Student: What surface of the target does this antibody Fv cover?

Tutor: A mostly helical, charge-rich face of a starvation-inducible DNA-binding protein from Bacteroidota, plus an adjoining loop. All structures and binding effects here are predicted, not measured.

Student: The target sequence is: MKTNNSQLAERLNVLLSDYQIFYQNLRNMHWNVKGSQFFMLHEKYEELYNEAAATVDEIAERILMIGGKPLHTFADYLKTAGLKEAGYVSDGKEGIELVLENSRYLLKSFKEILELAEGDEGTSALMSDLIGSTEKRIWMLGSCLG
The starting Fv, numbered sequentially along each chain, is: VH: EVQLVESGGGLIQPGGSLRLSCVVSGFDSNLVRMSWIRQAPGKGLEWVSVILGKSLTFYADSVKGRFTISRDSSQNTLYLQMNSLRAEDTAVYYCARQGQDEVAWGQGTLVTVSS VL: DIQMTQSPSPLSASVGDRVTITCQASQDVGSFLNWYQQKPGKAPKLLIHDGNILQAGVPSRFSGSGSGTDFTFTISSLQPEDIATYYCQQDYRLLGTFGGGTKVEIK

Here is the predicted structure of the unmutated complex.
Amino acid sequence: MKTNNSQLAERLNVLLSDYQIFYQNLRNMHWNVKGSQFFMLHEKYEELYNEAAATVDEIAERILMIGGKPLHTFADYLKTAGLKEAGYVSDGKEGIELVLENSRYLLKSFKEILELAEGDEGTSALMSDLIGSTEKRIWMLGSCLG
Amino acid sequence: EVQLVESGGGLIQPGGSLRLSCVVSGFDSNLVRMSWIRQAPGKGLEWVSVILGKSLTFYADSVKGRFTISRDSSQNTLYLQMNSLRAEDTAVYYCARQGQDEVAWGQGTLVTVSS
Amino acid sequence: DIQMTQSPSPLSASVGDRVTITCQASQDVGSFLNWYQQKPGKAPKLLIHDGNILQAGVPSRFSGSGSGTDFTFTISSLQPEDIATYYCQQDYRLLGTFGGGTKVEIK
């Protein structure tokens, strides 16, 4: 199904807002992780939040490229995001499960936007790249849970 | 805690119109995914319509062109305008709000289309 | 639309039995498959999302498995309170379609 650029920008702003929350959830877990998996997860969460920050920029710039206006306040991100802020999380298994939950939610959003972006090769390419890396993340983190 | 309350159901003749309402409380976001799902008496669940954000709407083939989903984000109210009603539209109509990893359902409102 | 086919329908079993319900999608839906329980006169209740993840508060006797097009819902030991109709639903596409339902009854 094809949407106009205004509708697509609206949907991308929801994704932008979700990614800001995801970014902060990863930083929360990076700061607070404890236990036997500390060294691995501390490093992995840092890698993931750096990737999330780069993705935030790509989404915001894509919104601009299609003539939209990216949301730019924390208040708007919290109001717009469907992804939830994590509370205090320090347990390794709990943190991995939370990243998996966030990643599955984002994956649905990427596939939804891909369907809405029919004929917009730039948006579709961005979504396809995010789908690939997110499916890999889900597989790898799921393997940590056995 | 999300709470959903449907209203506007009733008895209507074929070809008539009804407007269903769903008042949603417990969320502040106007861009959350919301749906109408119906269940004919003694039958299974049938997805009817979904709205994403303010203006992205989708419909089952059985209701396209006759039903319109909309929302008033300032009042957290979801609507289903049903036109050209047919006997097969007789059902309990539920609204549902889909979150990250949970779904909230209303209690349903009965629409009966009968001569 | 993605068509969802459930079997069996209906199903009779004894308390303590292992109950298995299958759901087949007309297209690959990855792991985006939900299972609902509906008791008479009530709204449906989500039990399992993303194929195999239990909702909080759902008893561990309920489980889900599968991916792609073939999914299974299992009650490891049927209890009297599990009498209900069970539905699968894909939420991979914007058009989140349901299976036809499986009514589970006690013999």

What happens with heavy-chain V32H plus light-chain S31F and L94F?

Tutor: Computed binding goes up, and this design becomes the incumbent. Light-chain Ser31 in CDR-L1 has no steady contact, whereas Phe31 lies against target Arg104, Leu107 and Ile138. Light-chain Phe94 in CDR-L3 keeps leucine's target partners, Glu112, Glu115 and Leu116. Neither heavy-chain Val32 nor His32 holds a contact. Burying more nonpolar surface may help, but no single mutation can take the credit.

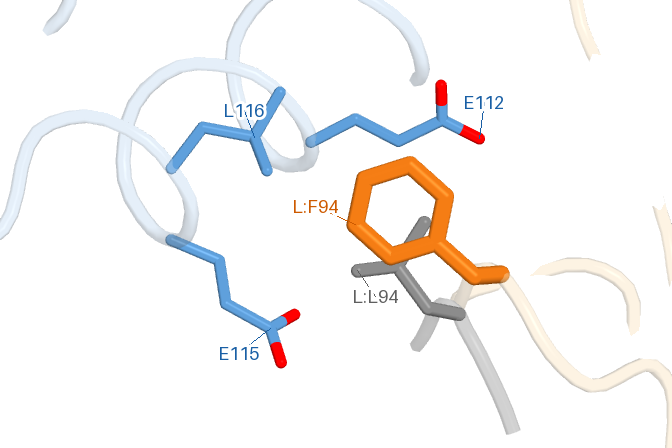
Light-chain L94F, with the old side chain gray, the new one orange, and target Glu112, Glu115 and Leu116 blue. Dashes in these pictures mark polar contacts in a single prediction; the discussion ignores those that don't recur across predictions.

Student: And heavy-chain Q100Y, in CDR-H3?

Tutor: It is predicted to be strongly deleterious, so the incumbent stays. Glutamine rests against target Leu83, Lys84 and Tyr105 and hydrogen-bonds to the Lys84 backbone. Tyrosine keeps Tyr105 but bonds to the target's Glu101 backbone instead, apparently a poor trade for that hold on the loop.

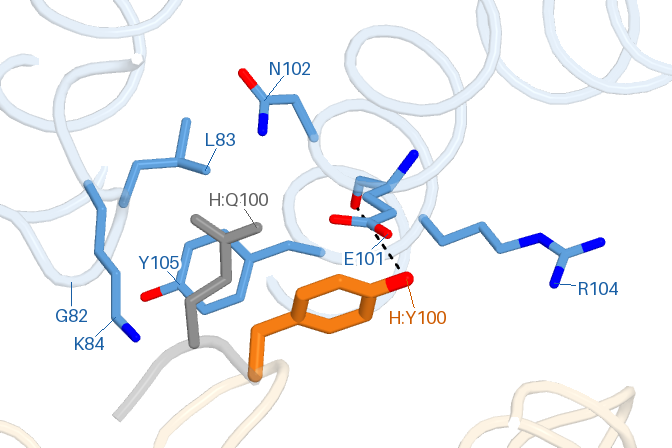
Heavy-chain Q100Y with target Leu83, Lys84, Glu101 and Tyr105.

Student: What about light-chain F31M?

Tutor: The mutation is predicted to be about neutral, and Phe31 stays. Methionine keeps target Arg104 but gives up Leu107 and Ile138, suggesting that the ring is not essential here.

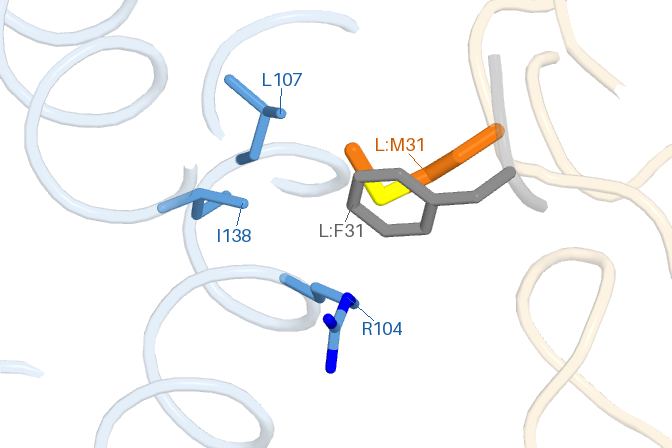
Light-chain F31M with target Arg104, Leu107 and Ile138.

Student: How does light-chain D50E, in CDR-L2, fare?

Tutor: Computed binding goes down, so Asp50 stays. Either acid touches target Arg104. Although light-chain His49 gains a hydrogen bond to target Glu101, light-chain Phe31 and Phe32 lose target Leu107, and heavy-chain Gln100 loses its packing against Lys84. The longer side chain may nudge the surrounding interface out of place.

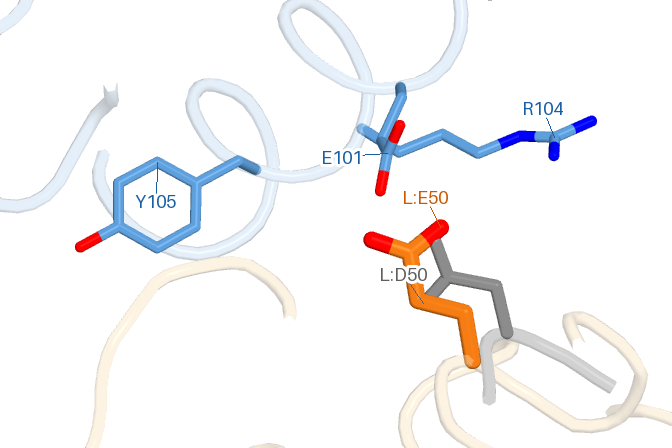
Light-chain D50E with target Glu101, Arg104 and Tyr105.

Student: What does heavy-chain D101E do?

Tutor: It is predicted to destabilize the complex greatly and is dropped. Heavy-chain Asp101 sits near the like-charged target Glu101. Glutamate leaves that neighbor but only grazes target Lys84, while heavy-chain Gln100 loses its hold on Leu83 and Lys84. That loss probably outweighs any relief from repulsion.

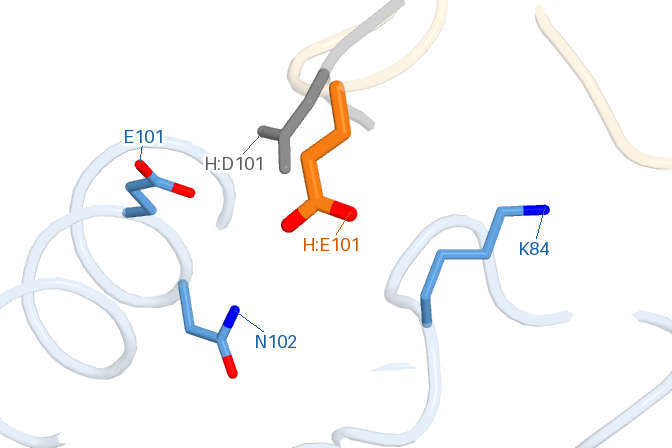
Heavy-chain D101E with target Lys84, Glu101 and Asn102.

Student: Suppose heavy-chain R33Q and L56Q join light-chain Y92D?

Tutor: That is computed to be highly unfavorable, and the incumbent stands. In the incumbent, heavy-chain Arg33 forms a salt bridge with target Glu112, heavy-chain Leu56 meets Gln7 and Arg11, and light-chain Tyr92 meets Lys111. The mutant cannot be placed reliably, so blaming lost charge pairing and packing is only an inference.

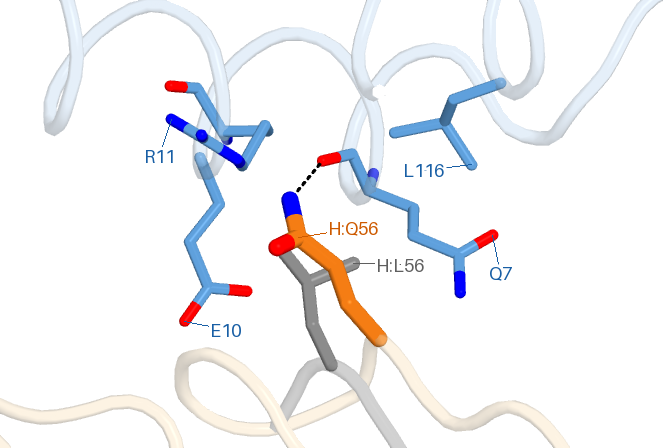
Heavy-chain L56Q with target Gln7, Glu10, Arg11 and Leu116.

Student: And light-chain F32M, D50E and F94H together?

Tutor: They are expected to reduce affinity sharply, and none is kept. They replace the rings covering target Leu107 and Lys108 and the patch of Glu112, Glu115 and Leu116, and lengthen the acid beside Arg104. D50E is already unfavorable alone, but without a trustworthy model of this complex, contacts cannot apportion the damage.

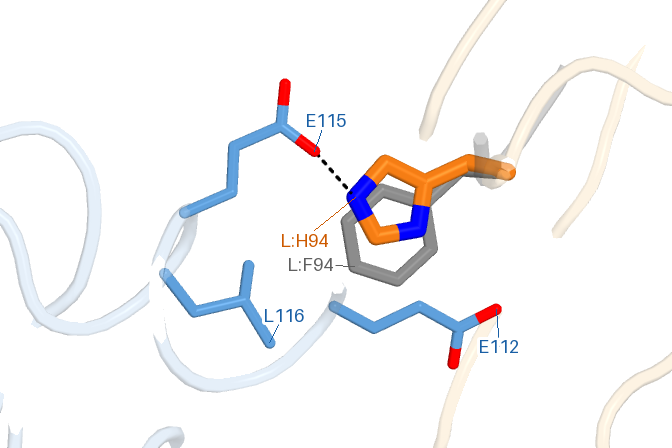
Light-chain F94H with target Glu112, Glu115 and Leu116.

Student: What of heavy-chain L56W and Q100A with light-chain F32H?

Tutor: Computed binding goes down steeply, leaving the incumbent in place. Alanine cannot make glutamine's bond to target Lys84, tryptophan adds bulk where leucine meets Gln7 and Arg11, and histidine offers Leu107 and Lys108 a more polar ring. Any of these could matter, as the binding geometry is uncertain.

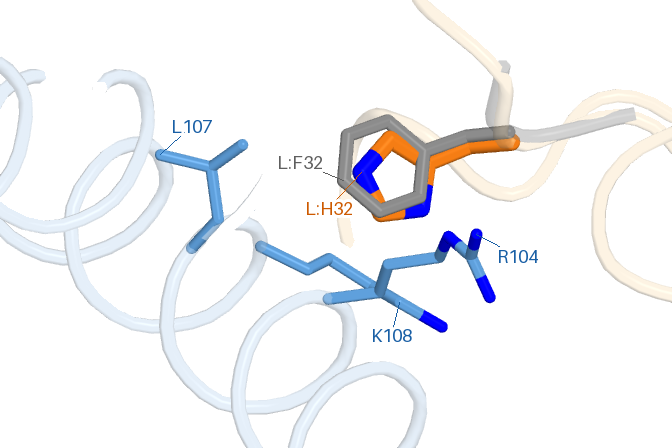
Light-chain F32H, laid onto the incumbent's pose, with target Arg104, Leu107 and Lys108.

Student: How about heavy-chain G99R, in CDR-H3?

Tutor: It is predicted to be beneficial and joins the incumbent. Glycine has no lasting contact, while arginine reaches target Gly82 and Lys84. Heavy-chain His32 also gains a hydrogen bond to the target's Ala81 backbone, and light-chain His49 one to Glu101. Since arginine and lysine are both positive, the gain probably reflects fuller coverage of the loop rather than charge pairing.

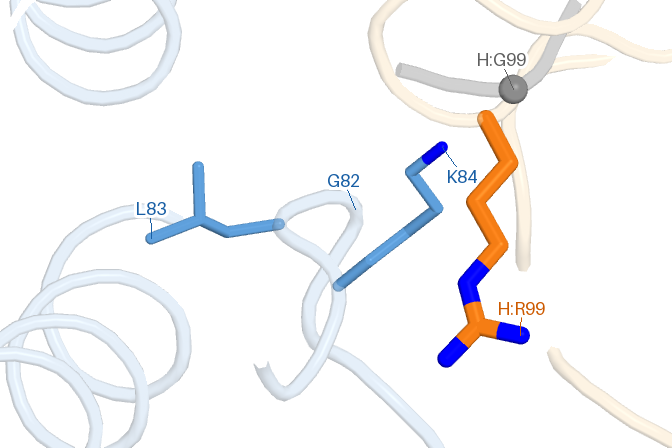
Heavy-chain G99R with target Gly82, Leu83 and Lys84.

Student: And heavy-chain Q100L?

Tutor: This is computed to be unfavorable, so Gln100 stays. Leucine contacts target Glu101 and Tyr105 but, like tyrosine, abandons Leu83 and Lys84. Glutamine's amide seems especially suited to that loop's backbone.

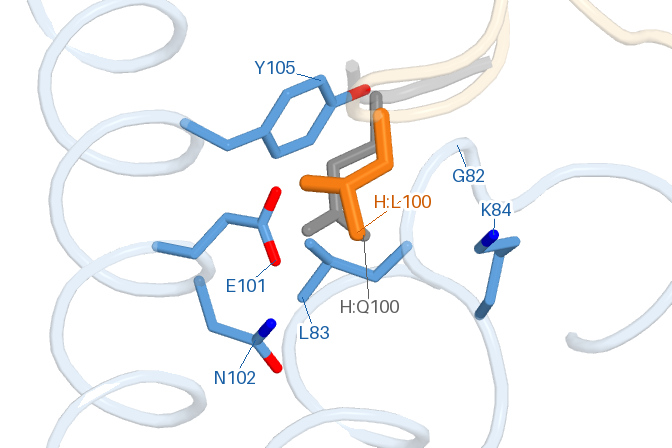
Heavy-chain Q100L with target Leu83, Lys84, Glu101 and Tyr105.

Student: What follows from heavy-chain L52F with light-chain D50E and D91N?

Tutor: The set is predicted to be severely deleterious and is discarded. Light-chain Asn91 hydrogen-bonds to target Lys108 but lacks aspartate's salt bridge, while light-chain Glu50 still touches Arg104. Heavy-chain Phe52, in CDR-H2, loses leucine's contact with target Arg11 and merely brushes Glu10 and Glu112. Heavy-chain hydrogen bonds to target Glu10, Lys79 and Ala81 also vanish, so the missing charge is just one suspect.

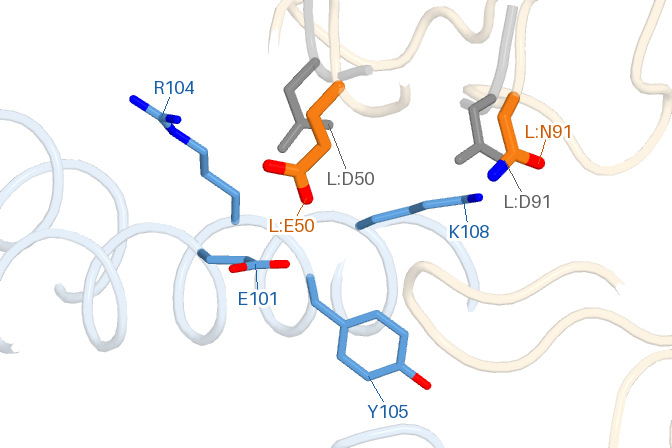
Light-chain D50E and D91N with target Glu101, Arg104, Tyr105 and Lys108.

Student: What about heavy-chain S29G, L52F and E102R?

Tutor: They are expected to reduce affinity, and the incumbent remains. Heavy-chain Arg102 turns a salt bridge with target Lys84 into a meeting of like charges, a plausible cost. Heavy-chain Phe52 now touches target Val14 as well as Arg11, and heavy-chain position 29 hardly reaches Lys79 either way. Heavy-chain Arg99 gains bonds to the target loop's backbone, but other heavy-chain bonds to Glu10, Lys79 and Ala81 disappear again.

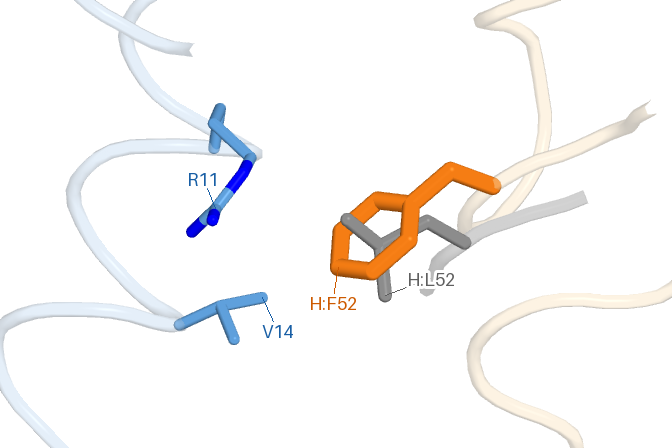
Heavy-chain L52F with target Arg11 and Val14.

Student: And heavy-chain D101N and E102D with light-chain L95R?

Tutor: Together they are predicted to stabilize the complex, giving a new incumbent. Heavy-chain Asn101 replaces repulsion from target Glu101 with a hydrogen bond. Light-chain Arg95 forms a salt bridge with target Glu115, where leucine has no steady contact, and light-chain Arg93 gains Lys111 and Glu112. Both heavy-chain positions surrender salt bridges to target Lys84, but the combined gains apparently outweigh that.

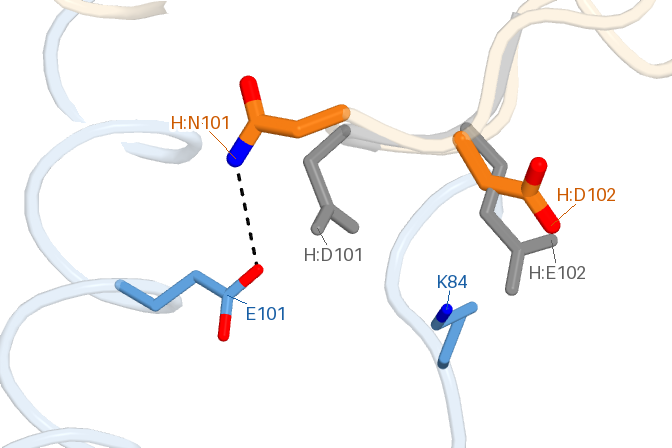
Heavy-chain D101N and E102D with target Lys84 and Glu101.

Student: How do heavy-chain L31P and L52Y fare with light-chain R93S?

Tutor: Computed binding goes down, and they are not kept. Heavy-chain Pro31, which has no backbone NH, loses leucine's backbone bond and packing with target Lys79. Light-chain Ser93 only skims target Glu115, whereas arginine spans Lys111, Glu112 and Glu115. Heavy-chain Tyr52 adds target Val14 to Arg11, seemingly too little to compensate.

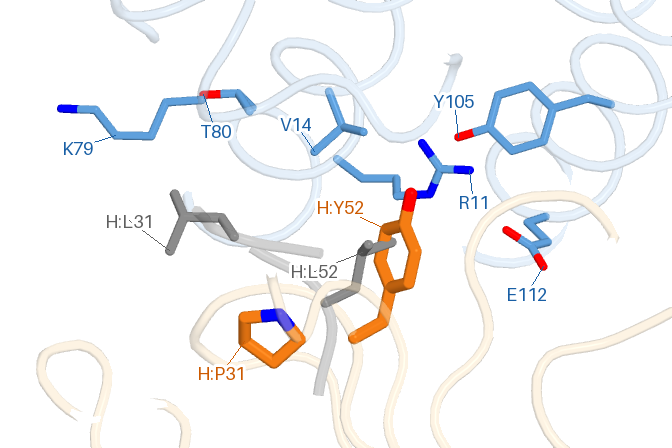
Heavy-chain L52Y and L31P with target Arg11, Val14, Lys79 and Thr80.

Student: Which design is best overall?

Tutor: The one carrying heavy-chain V32H, G99R, D101N and E102D with light-chain S31F, L94F and L95R. Its predicted binding is far better than the starting design's, and its interface is modelled with confidence.

Its sequence is: VH: EVQLVESGGGLIQPGGSLRLSCVVSGFDSNLHRMSWIRQAPGKGLEWVSVILGKSLTFYADSVKGRFTISRDSSQNTLYLQMNSLRAEDTAVYYCARQRQNDVAWGQGTLVTVSS VL: DIQMTQSPSPLSASVGDRVTITCQASQDVGFFLNWYQQKPGKAPKLLIHDGNILQAGVPSRFSGSGSGTDFTFTISSLQPEDIATYYCQQDYRFRGTFGGGTKVEIK

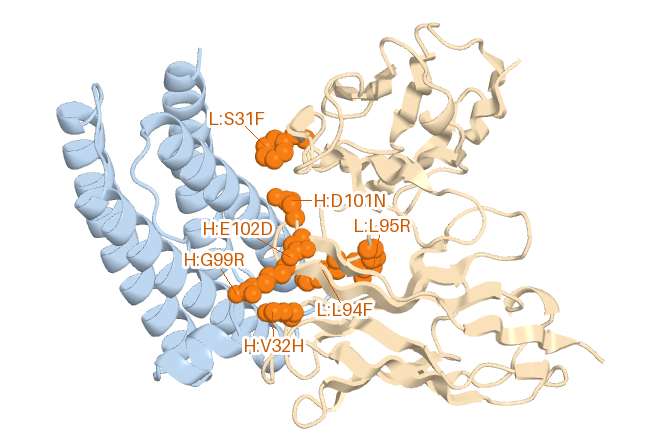
The final complex, with the target pale blue, the binder pale orange and side chains that differ from the start as orange spheres.

Student: So what does this target want from a binder?

Tutor: At the target's loop, the predictions favor heavy-chain Gln100 bonding to the Lys84 backbone, with the long Arg99 beside it. Single mutations support both, as they do the shorter acid at light-chain 50. Light-chain 31 accepts phenylalanine or methionine against target Arg104.

Elsewhere the evidence comes from combined mutations and is less certain. The predictions favor matched charges: heavy-chain Arg33 with target Glu112, light-chain Asp91 with Lys108, and light-chain Arg95 with Glu115. They also favor neutral heavy-chain Asn101 facing target Glu101, and light-chain Phe32, Tyr92, Arg93 and Phe94 lying along the helix from Leu107 to Leu116.

They argue against lengthening the acids at light-chain 50 or heavy-chain 101 and, more tentatively, against an aromatic at heavy-chain 52, proline at heavy-chain 31 or a positive charge at heavy-chain 102. Most consistently, they disfavor giving up glutamine's hold on the loop.